The target is a probable FMN-binding protein from Archaea.

Target sequence: MTEESSSPSSKTKARQVLTEAQTCTLATASQDGVPEAATIRFVSDQNLDLYITTESMYRKYENMTVNPRVALVVDEAQYNLQLEGVATEVHGEAAEQIKNKYRDKYGPSQYLRNNNSVFFEIIIDWARLLVDGQFPPEFEMVIGSSDADPHGITVDQAKG

Starting minibinder: MPISLADLASLVDVDDDDPDTRAAVEAAMSEIEEIAPRGGSLRDIVSAYARLGKRLYRSNPAAADRLRELYRLFIRAVARRRRRRR

Folding the sequences together gives this model.
Amino acid sequence: MTEESSSPSSKTKARQVLTEAQTCTLATASQDGVPEAATIRFVSDQNLDLYITTESMYRKYENMTVNPRVALVVDEAQYNLQLEGVATEVHGEAAEQIKNKYRDKYGPSQYLRNNNSVFFEIIIDWARLLVDGQFPPEFEMVIGSSDADPHGITVDQAKG
Amino acid sequence: MPISLADLASLVDVDDDDPDTRAAVEAAMSEIEEIAPRGGSLRDIVSAYARLGKRLYRSNPAAADRLRELYRLFIRAVARRRRRRR
Repeated sequence: MTEESSSPSSKTKARQVLTEAQTCTLATASQDGVPEAATIRFVSDQNLDLYITTESMYRKYENMTVNPRVALVVDEAQYNLQLEGVATEVHGEAAEQIKNKYRDKYGPSQYLRNNNSVFFEIIIDWARLLVDGQFPPEFEMVIGSSDADPHGITVDQAKG
Repeated sequence: MPISLADLASLVDVDDDDPDTRAAVEAAMSEIEEIAPRGGSLRDIVSAYARLGKRLYRSNPAAADRLRELYRLFIRAVARRRRRRR
């Protein structure tokens, strides 16, 4: 603890980026892998998971429903944060928490009360941070290969 | 080798839940865990979780919350295995 208090960890930097950034680029893909990228608003939590709202009639909703793998890029100050994860539609209390976080970050919005509004949790399973101005580029892993699961969970024949 | 509910439960202290909540979580997670051995895709797993969570949030909100905690561990393990090298 004491040795690490003198500089922020990669996760601390990533939390700051996610808190301060107003938008991100979200990449989704159709069932056949046809990509779509868009600038969107988002909120986050201390675990670095992301949450978004969209409407059920938009292409990104269709994409995430049939192909839950997503990628995101967040630029803020000197940092570029790349994230990859799995998008899942949520309801009930989880959706209400997303609405509350949106109100806290962006203020009140009629979209949060729209009957067509849908809410996604994006469980981040890979993330890395790039600091601007360095050559060769240096990356800091935030979530990924150093987080090996000691329990060895196995899922047969799953395709991403 | 299928993902064991016991392995996931040990990470999130499911044993502290009341009996009705624990039973609902175990049933839901067992349904999700069976999909992969039957050739199910990540999409199928995600869809099953979304469906089960939608049903649970009204009838047993505590179970829905606990299922979400277990699902997060489960999906990260699934996603990590598919990613291998980046």

All structures and effects on binding described here are computed estimates, and none has been tested experimentally.

The first variant changed the binder's Gly39 to Ala, Gly40 to Ser and Arg43 to Gln, and the result was a predicted loss of binding relative to the starting design. Arg43, in helix 3, had rested on the target's Val66 and hydrogen-bonded to its backbone, while the glycines sat in the preceding loop without lasting contacts. The variant could not be placed reliably on the target, so the cause remained unclear.

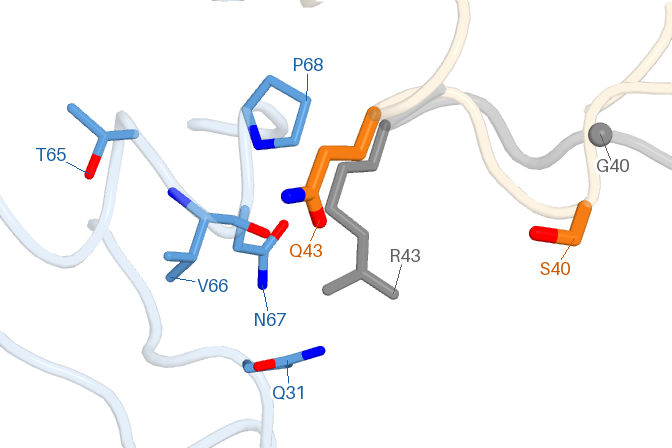
Arg43 to Gln and Gly40 to Ser near the target's Val66 and Pro68, with old side chains in gray, new ones in orange and target residues in blue. Here and below, any dashes link polar atoms that lie close in one sampled model; the text follows the consensus of the predictions, so the two can differ.

Engineered into the starting design, Leu11 to Glu, Ala50 to Glu and Arg84 to Ala tightened predicted binding, and all were kept. Ala50, in helix 3, had only grazed the target. The longer Glu50 lay against the target's Thr88 and hydrogen-bonded to the backbone of Glu89, a plausible source of the gain, since positions 11 and 84 made no lasting contact. The binder also shifted, bringing its Leu42 onto the target's Val86 and drawing its Lys54 and Tyr57 off His91.

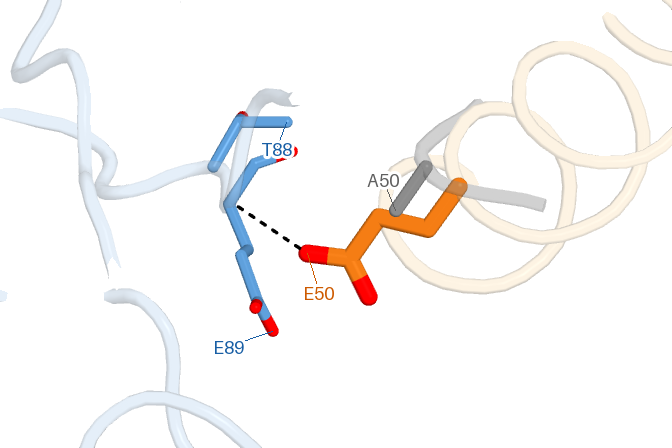
Ala50 to Glu beside the target's Thr88 and Glu89.

When Leu42 to Met, Glu50 to Arg and Arg76 to Glu were introduced into the best design so far, predicted binding declined sharply. Leu42, in helix 3, had nestled against the target's Pro68, Arg69 and Val86, and Arg76, in helix 4, had formed a salt bridge with its Asp49. No dependable binding mode emerged. Glu76 would face a like charge and Arg50 could not accept the backbone hydrogen bond, so either might have contributed.

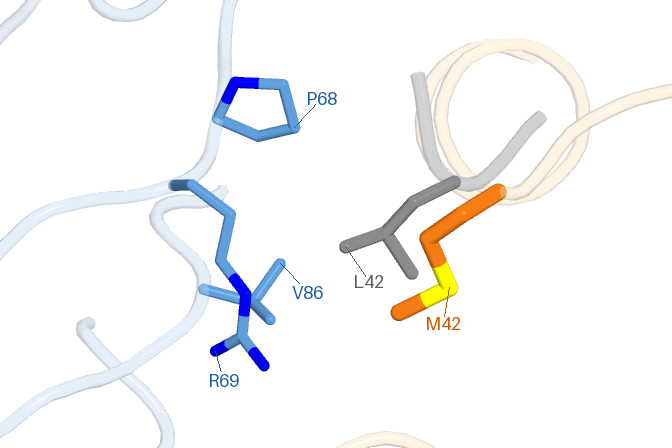
Leu42 to Met near the target's Pro68, Arg69 and Val86, with the variant overlaid on the earlier pose.

Applied to this binder, Met1 to Gly and Ala77 to Ile were predicted to be beneficial, and both were carried forward. Neither the N-terminal residue nor position 77 in helix 4 touched the target consistently before or after, so the contacts did not explain the gain.

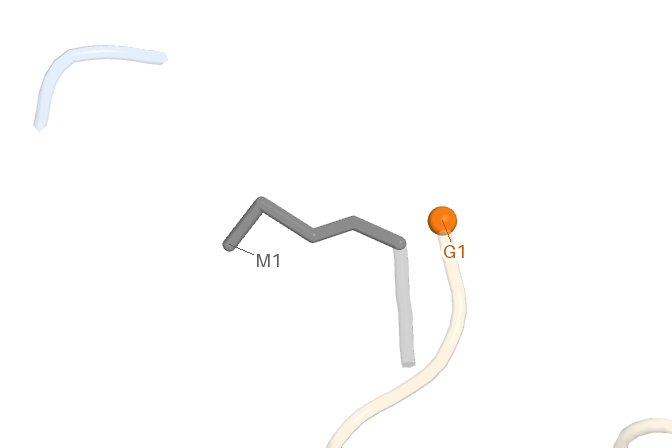
Met1 to Gly, with no target residue close enough to draw.

Arg72 to Leu, Arg76 to Val and Arg80 to Lys, all in helix 4, rendered the binder far less potent in the prediction. Arg72 had formed salt bridges with the target's Asp45, Asp49 and Glu121 and a hydrogen bond with Tyr51. Arg76 had engaged Asp49 and the backbone of Ile124, whereas Arg80 only brushed Asp125. The model found no convincing placement, probably because hydrocarbon side chains could not satisfy this acidic patch.

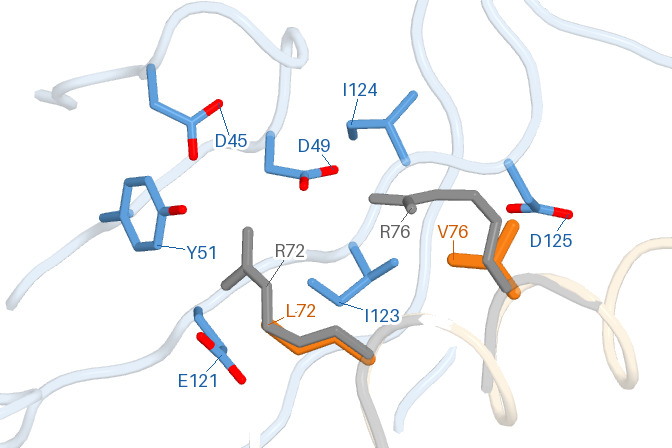
Arg72 to Leu and Arg76 to Val near the target's Asp45, Asp49 and Glu121, overlaid on the earlier pose.

The next variant combined Leu42 to Asn, Arg76 to Ser and Arg80 to Lys, and the result was a large predicted loss. Again the binder had no well-defined position. Asn would suit Leu42's largely nonpolar niche poorly, and Ser lacks the length and charge to pair with the target's Asp49.

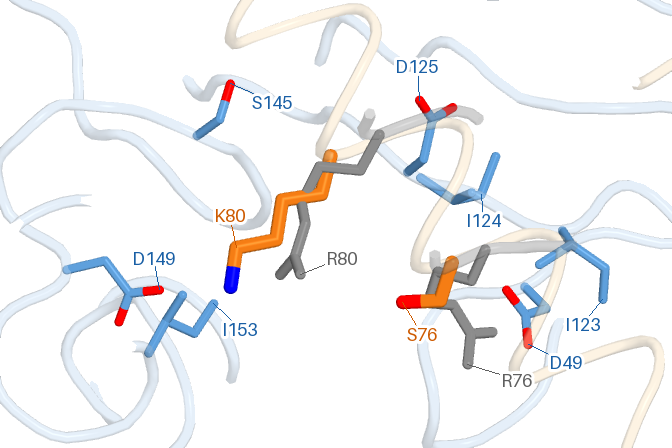
Arg76 to Ser and Arg80 to Lys near the target's Asp49, Ile124 and Asp125, overlaid on the earlier pose.

Engineered into the best design so far, Arg43 to Glu and Arg68 to Gln loosened modeled binding. Glu43 stayed on the target's Val66 but left Pro68. In helix 4, Gln68 traded a salt bridge with the target's Glu121 for a hydrogen bond and lost touch with Ala94. The binder also moved, separating its Arg72 from Asp45, Asp49 and Tyr51, which may have been the greater cost.

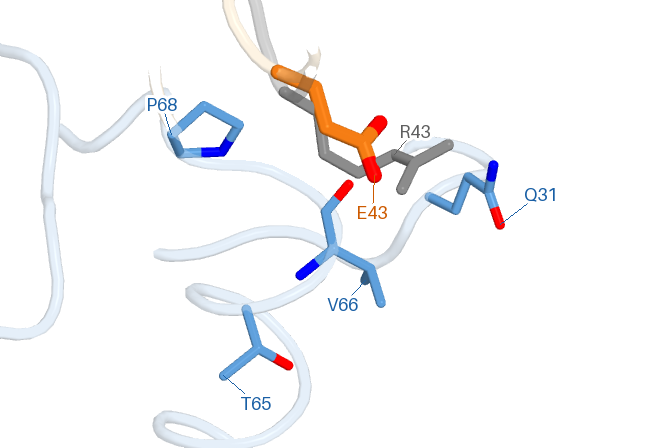
Arg43 to Glu beside the target's Val66 and Pro68.

When Arg68 to Met, Arg72 to Pro and Arg80 to Met were introduced, predicted binding fell steeply. The binder adopted a different pose, with neither methionine engaged and Pro72 against the target's Pro68 and Thr88, away from the acidic patch. Besides removing a charge, proline tends to disrupt a helix.

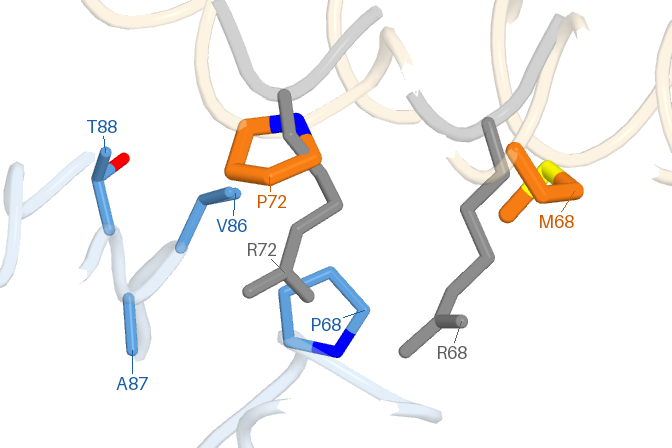
Arg72 to Pro and Arg68 to Met, with the old binder overlaid on the new pose and the target's Pro68, Val86 and Thr88 shown.

Arg68 to His and Ala79 to Ile were predicted to benefit binding, and this variant became the best design so far. His68 kept the contact with the target's Ala94 while leaning on Glu121 and hydrogen-bonding to it, so a salt bridge appeared dispensable here. Further along helix 4, Ala79 had touched the target's Asp125 and made a backbone hydrogen bond to Arg69. Ile79 instead spread across Val86, Ile123 and Asp125. Covering that partly hydrophobic strand surface may have outweighed the contacts lost by the binder's Arg72, Ile75 and Arg76.

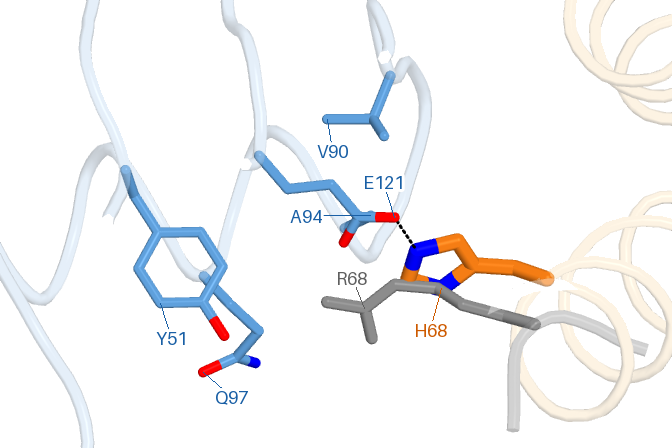
Arg68 to His beside the target's Ala94 and Glu121.

Arg43 to Leu and Arg83 to Lys rendered the binder less potent in the model. Leu43 preserved the contacts with the target's Val66 and Pro68. Arg83, late in helix 4, had formed salt bridges with the target's Glu84 and Asp125 and rested on Trp126, but Lys83 hardly reached that surface. Arginine's longer reach and broad charged tip probably mattered, though the binder's Ile79 also slipped off Ile123.

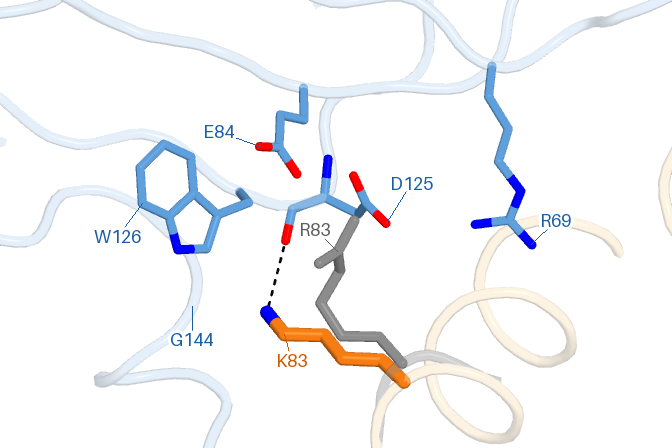
Arg83 to Lys near the target's Glu84, Asp125 and Trp126.

For Leu42 to Ser, Tyr57 to Phe and Arg86 to Leu, the result was a large predicted loss against the best design so far. Leu42 had covered the target's Arg69 and Val86, Tyr57 had touched Gly92, and the binder's terminal Arg86 had only skimmed Glu84. With no reliable complex to inspect, replacing leucine with a small polar residue was the likeliest explanation.

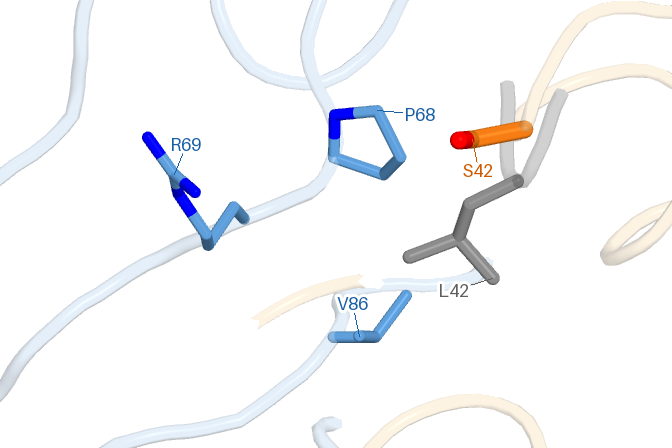
Leu42 to Ser near the target's Pro68, Arg69 and Val86.

Engineered into helix 4, Tyr71 to Phe, Ile75 to Arg and Ile79 to Thr greatly loosened predicted binding, leaving the pose uncertain. Phe lacks the hydroxyl with which Tyr71 could hydrogen-bond to the target's Thr88. The other mutations put charge and polarity beside its Val86 and Ile123, where the isoleucines were presumably a better match.

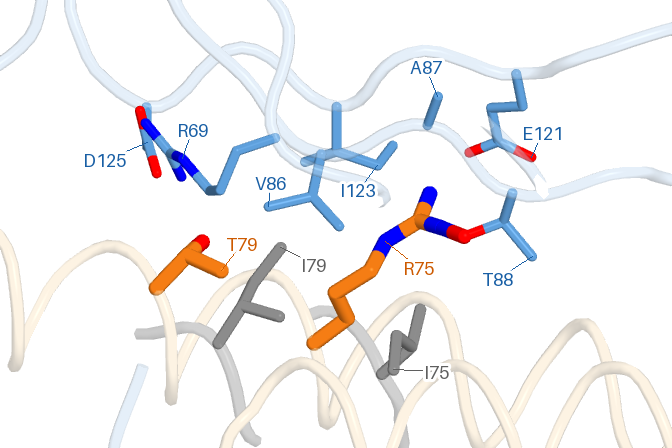
Ile79 to Thr and Ile75 to Arg near the target's Val86, Ile123 and Asp125.

When Arg43 to Ala, Gly53 to Ser and Tyr57 to Asn were introduced into helix 3, predicted binding improved, and all were retained. Ala43 gave up the target's Val66 but still touched Pro68, showing that a long side chain was unnecessary. Asn57 met His91 where Tyr57 had met Gly92, and the binder's Arg72 regained the target's Ile123. Ser53 made no lasting contact, although replacing glycine may have steadied the helix.

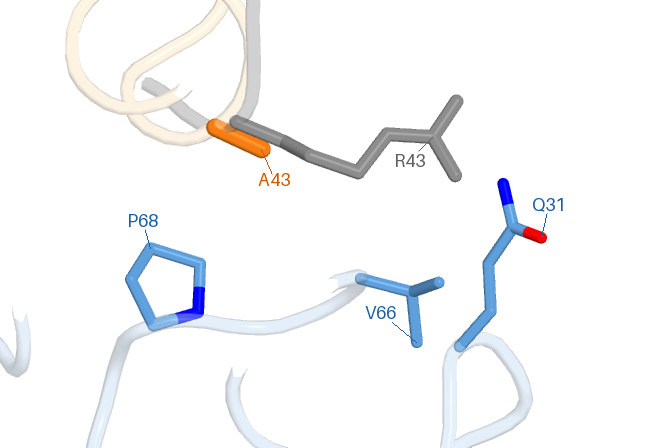
Arg43 to Ala near the target's Val66 and Pro68.

Applied to this new best design, Asp18 to Pro, Glu34 to Arg and Arg81 to Lys were predicted to be roughly neutral and were not kept. Positions 18, in a loop, and 34, in helix 2, stayed clear of the target. Lys81 lost the salt bridge that Arg81 had by then formed from helix 4 to the target's Asp149.

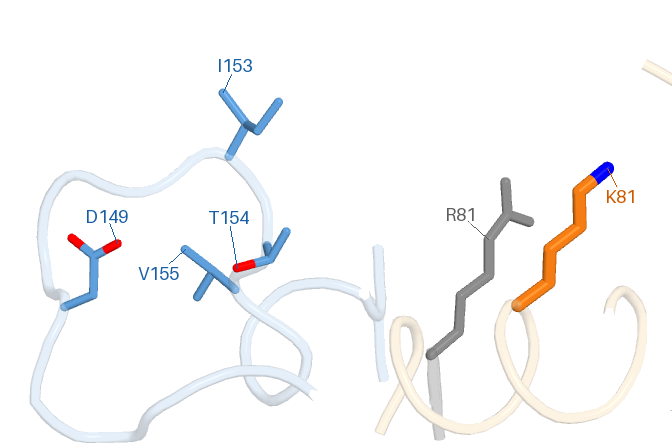
Arg81 to Lys near the target's Asp149 and Ile153.

Arg81 to Lys with Arg86 to Gln rendered the binder neither more nor less potent in the prediction, so the best design stood. Position 86 made no lasting contact either way, and the bridge to the target's Asp149 again vanished at no apparent cost.

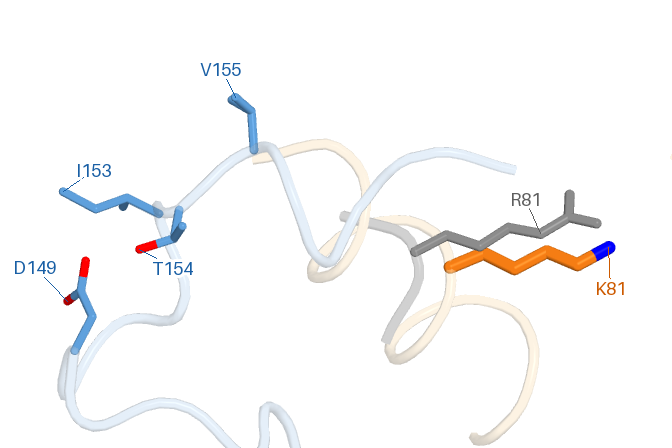
Arg81 to Lys beside the target loop carrying Asp149 and Val155.

For Glu11 to Ala and Arg81 to Glu, the result was predicted parity, and neither was adopted. Glu11, in helix 1, had come to rest on the target's His151 and hydrogen-bond to it. Both that contact and the Asp149 bridge disappeared, suggesting that this loop near the target's C-terminus contributed little.

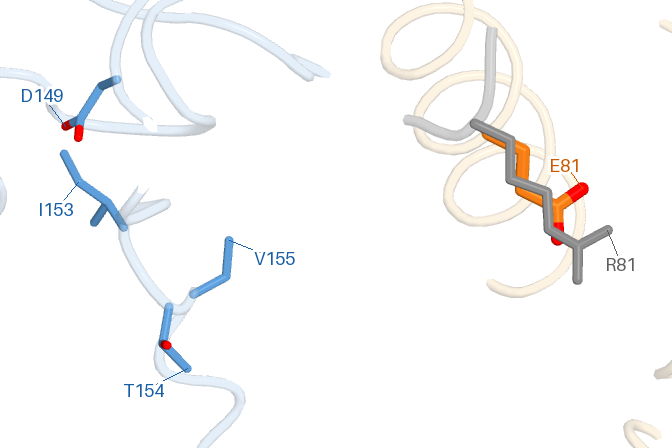
Arg81 to Glu near the target's Asp149 and Ile153.

The best design overall was the one completed by Ala43, Ser53 and Asn57. It also carried Gly1, Glu11, Glu50, His68, Ile77, Ile79 and Ala84, and was predicted to bind far better than the start, with a confidently modeled interface.

Final sequence: GPISLADLASEVDVDDDDPDTRAAVEAAMSEIEEIAPRGGSLADIVSAYERLSKRLNRSNPAAADRLHELYRLFIRIVIRRRRARR

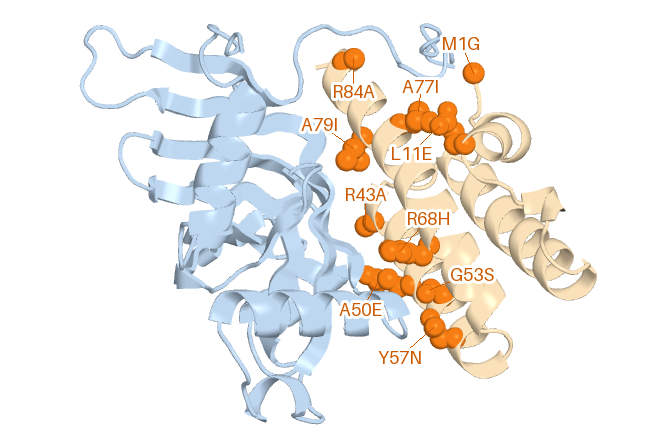
The whole final complex, with the target in pale blue, the binder in pale orange and side chains that differ from the start as orange spheres.

Because mutations were tested in groups, individual roles remain inferences. The predictions favor a binder whose helix 4 presents arginines at 72 and 76 to the target's acidic patch of Asp45, Asp49 and Glu121, and another at 83 to Glu84 and Asp125. Isoleucines at 75 and 79 suit the surface around the target's Val86 and Ile123, while Tyr71 and His68 supply hydrogen bonds to Thr88 and Glu121. On helix 3, the predictions favor leucine at 42, a small residue at 43, Val46 and Tyr49 against the target's Thr88, and glutamate at 50 to reach the backbone of Glu89.

They argue against replacing the arginines at 72, 76 or 83, putting proline into helix 4, or making positions 42, 75 and 79 polar. Contacts with the target's Asp149 and His151 appear optional.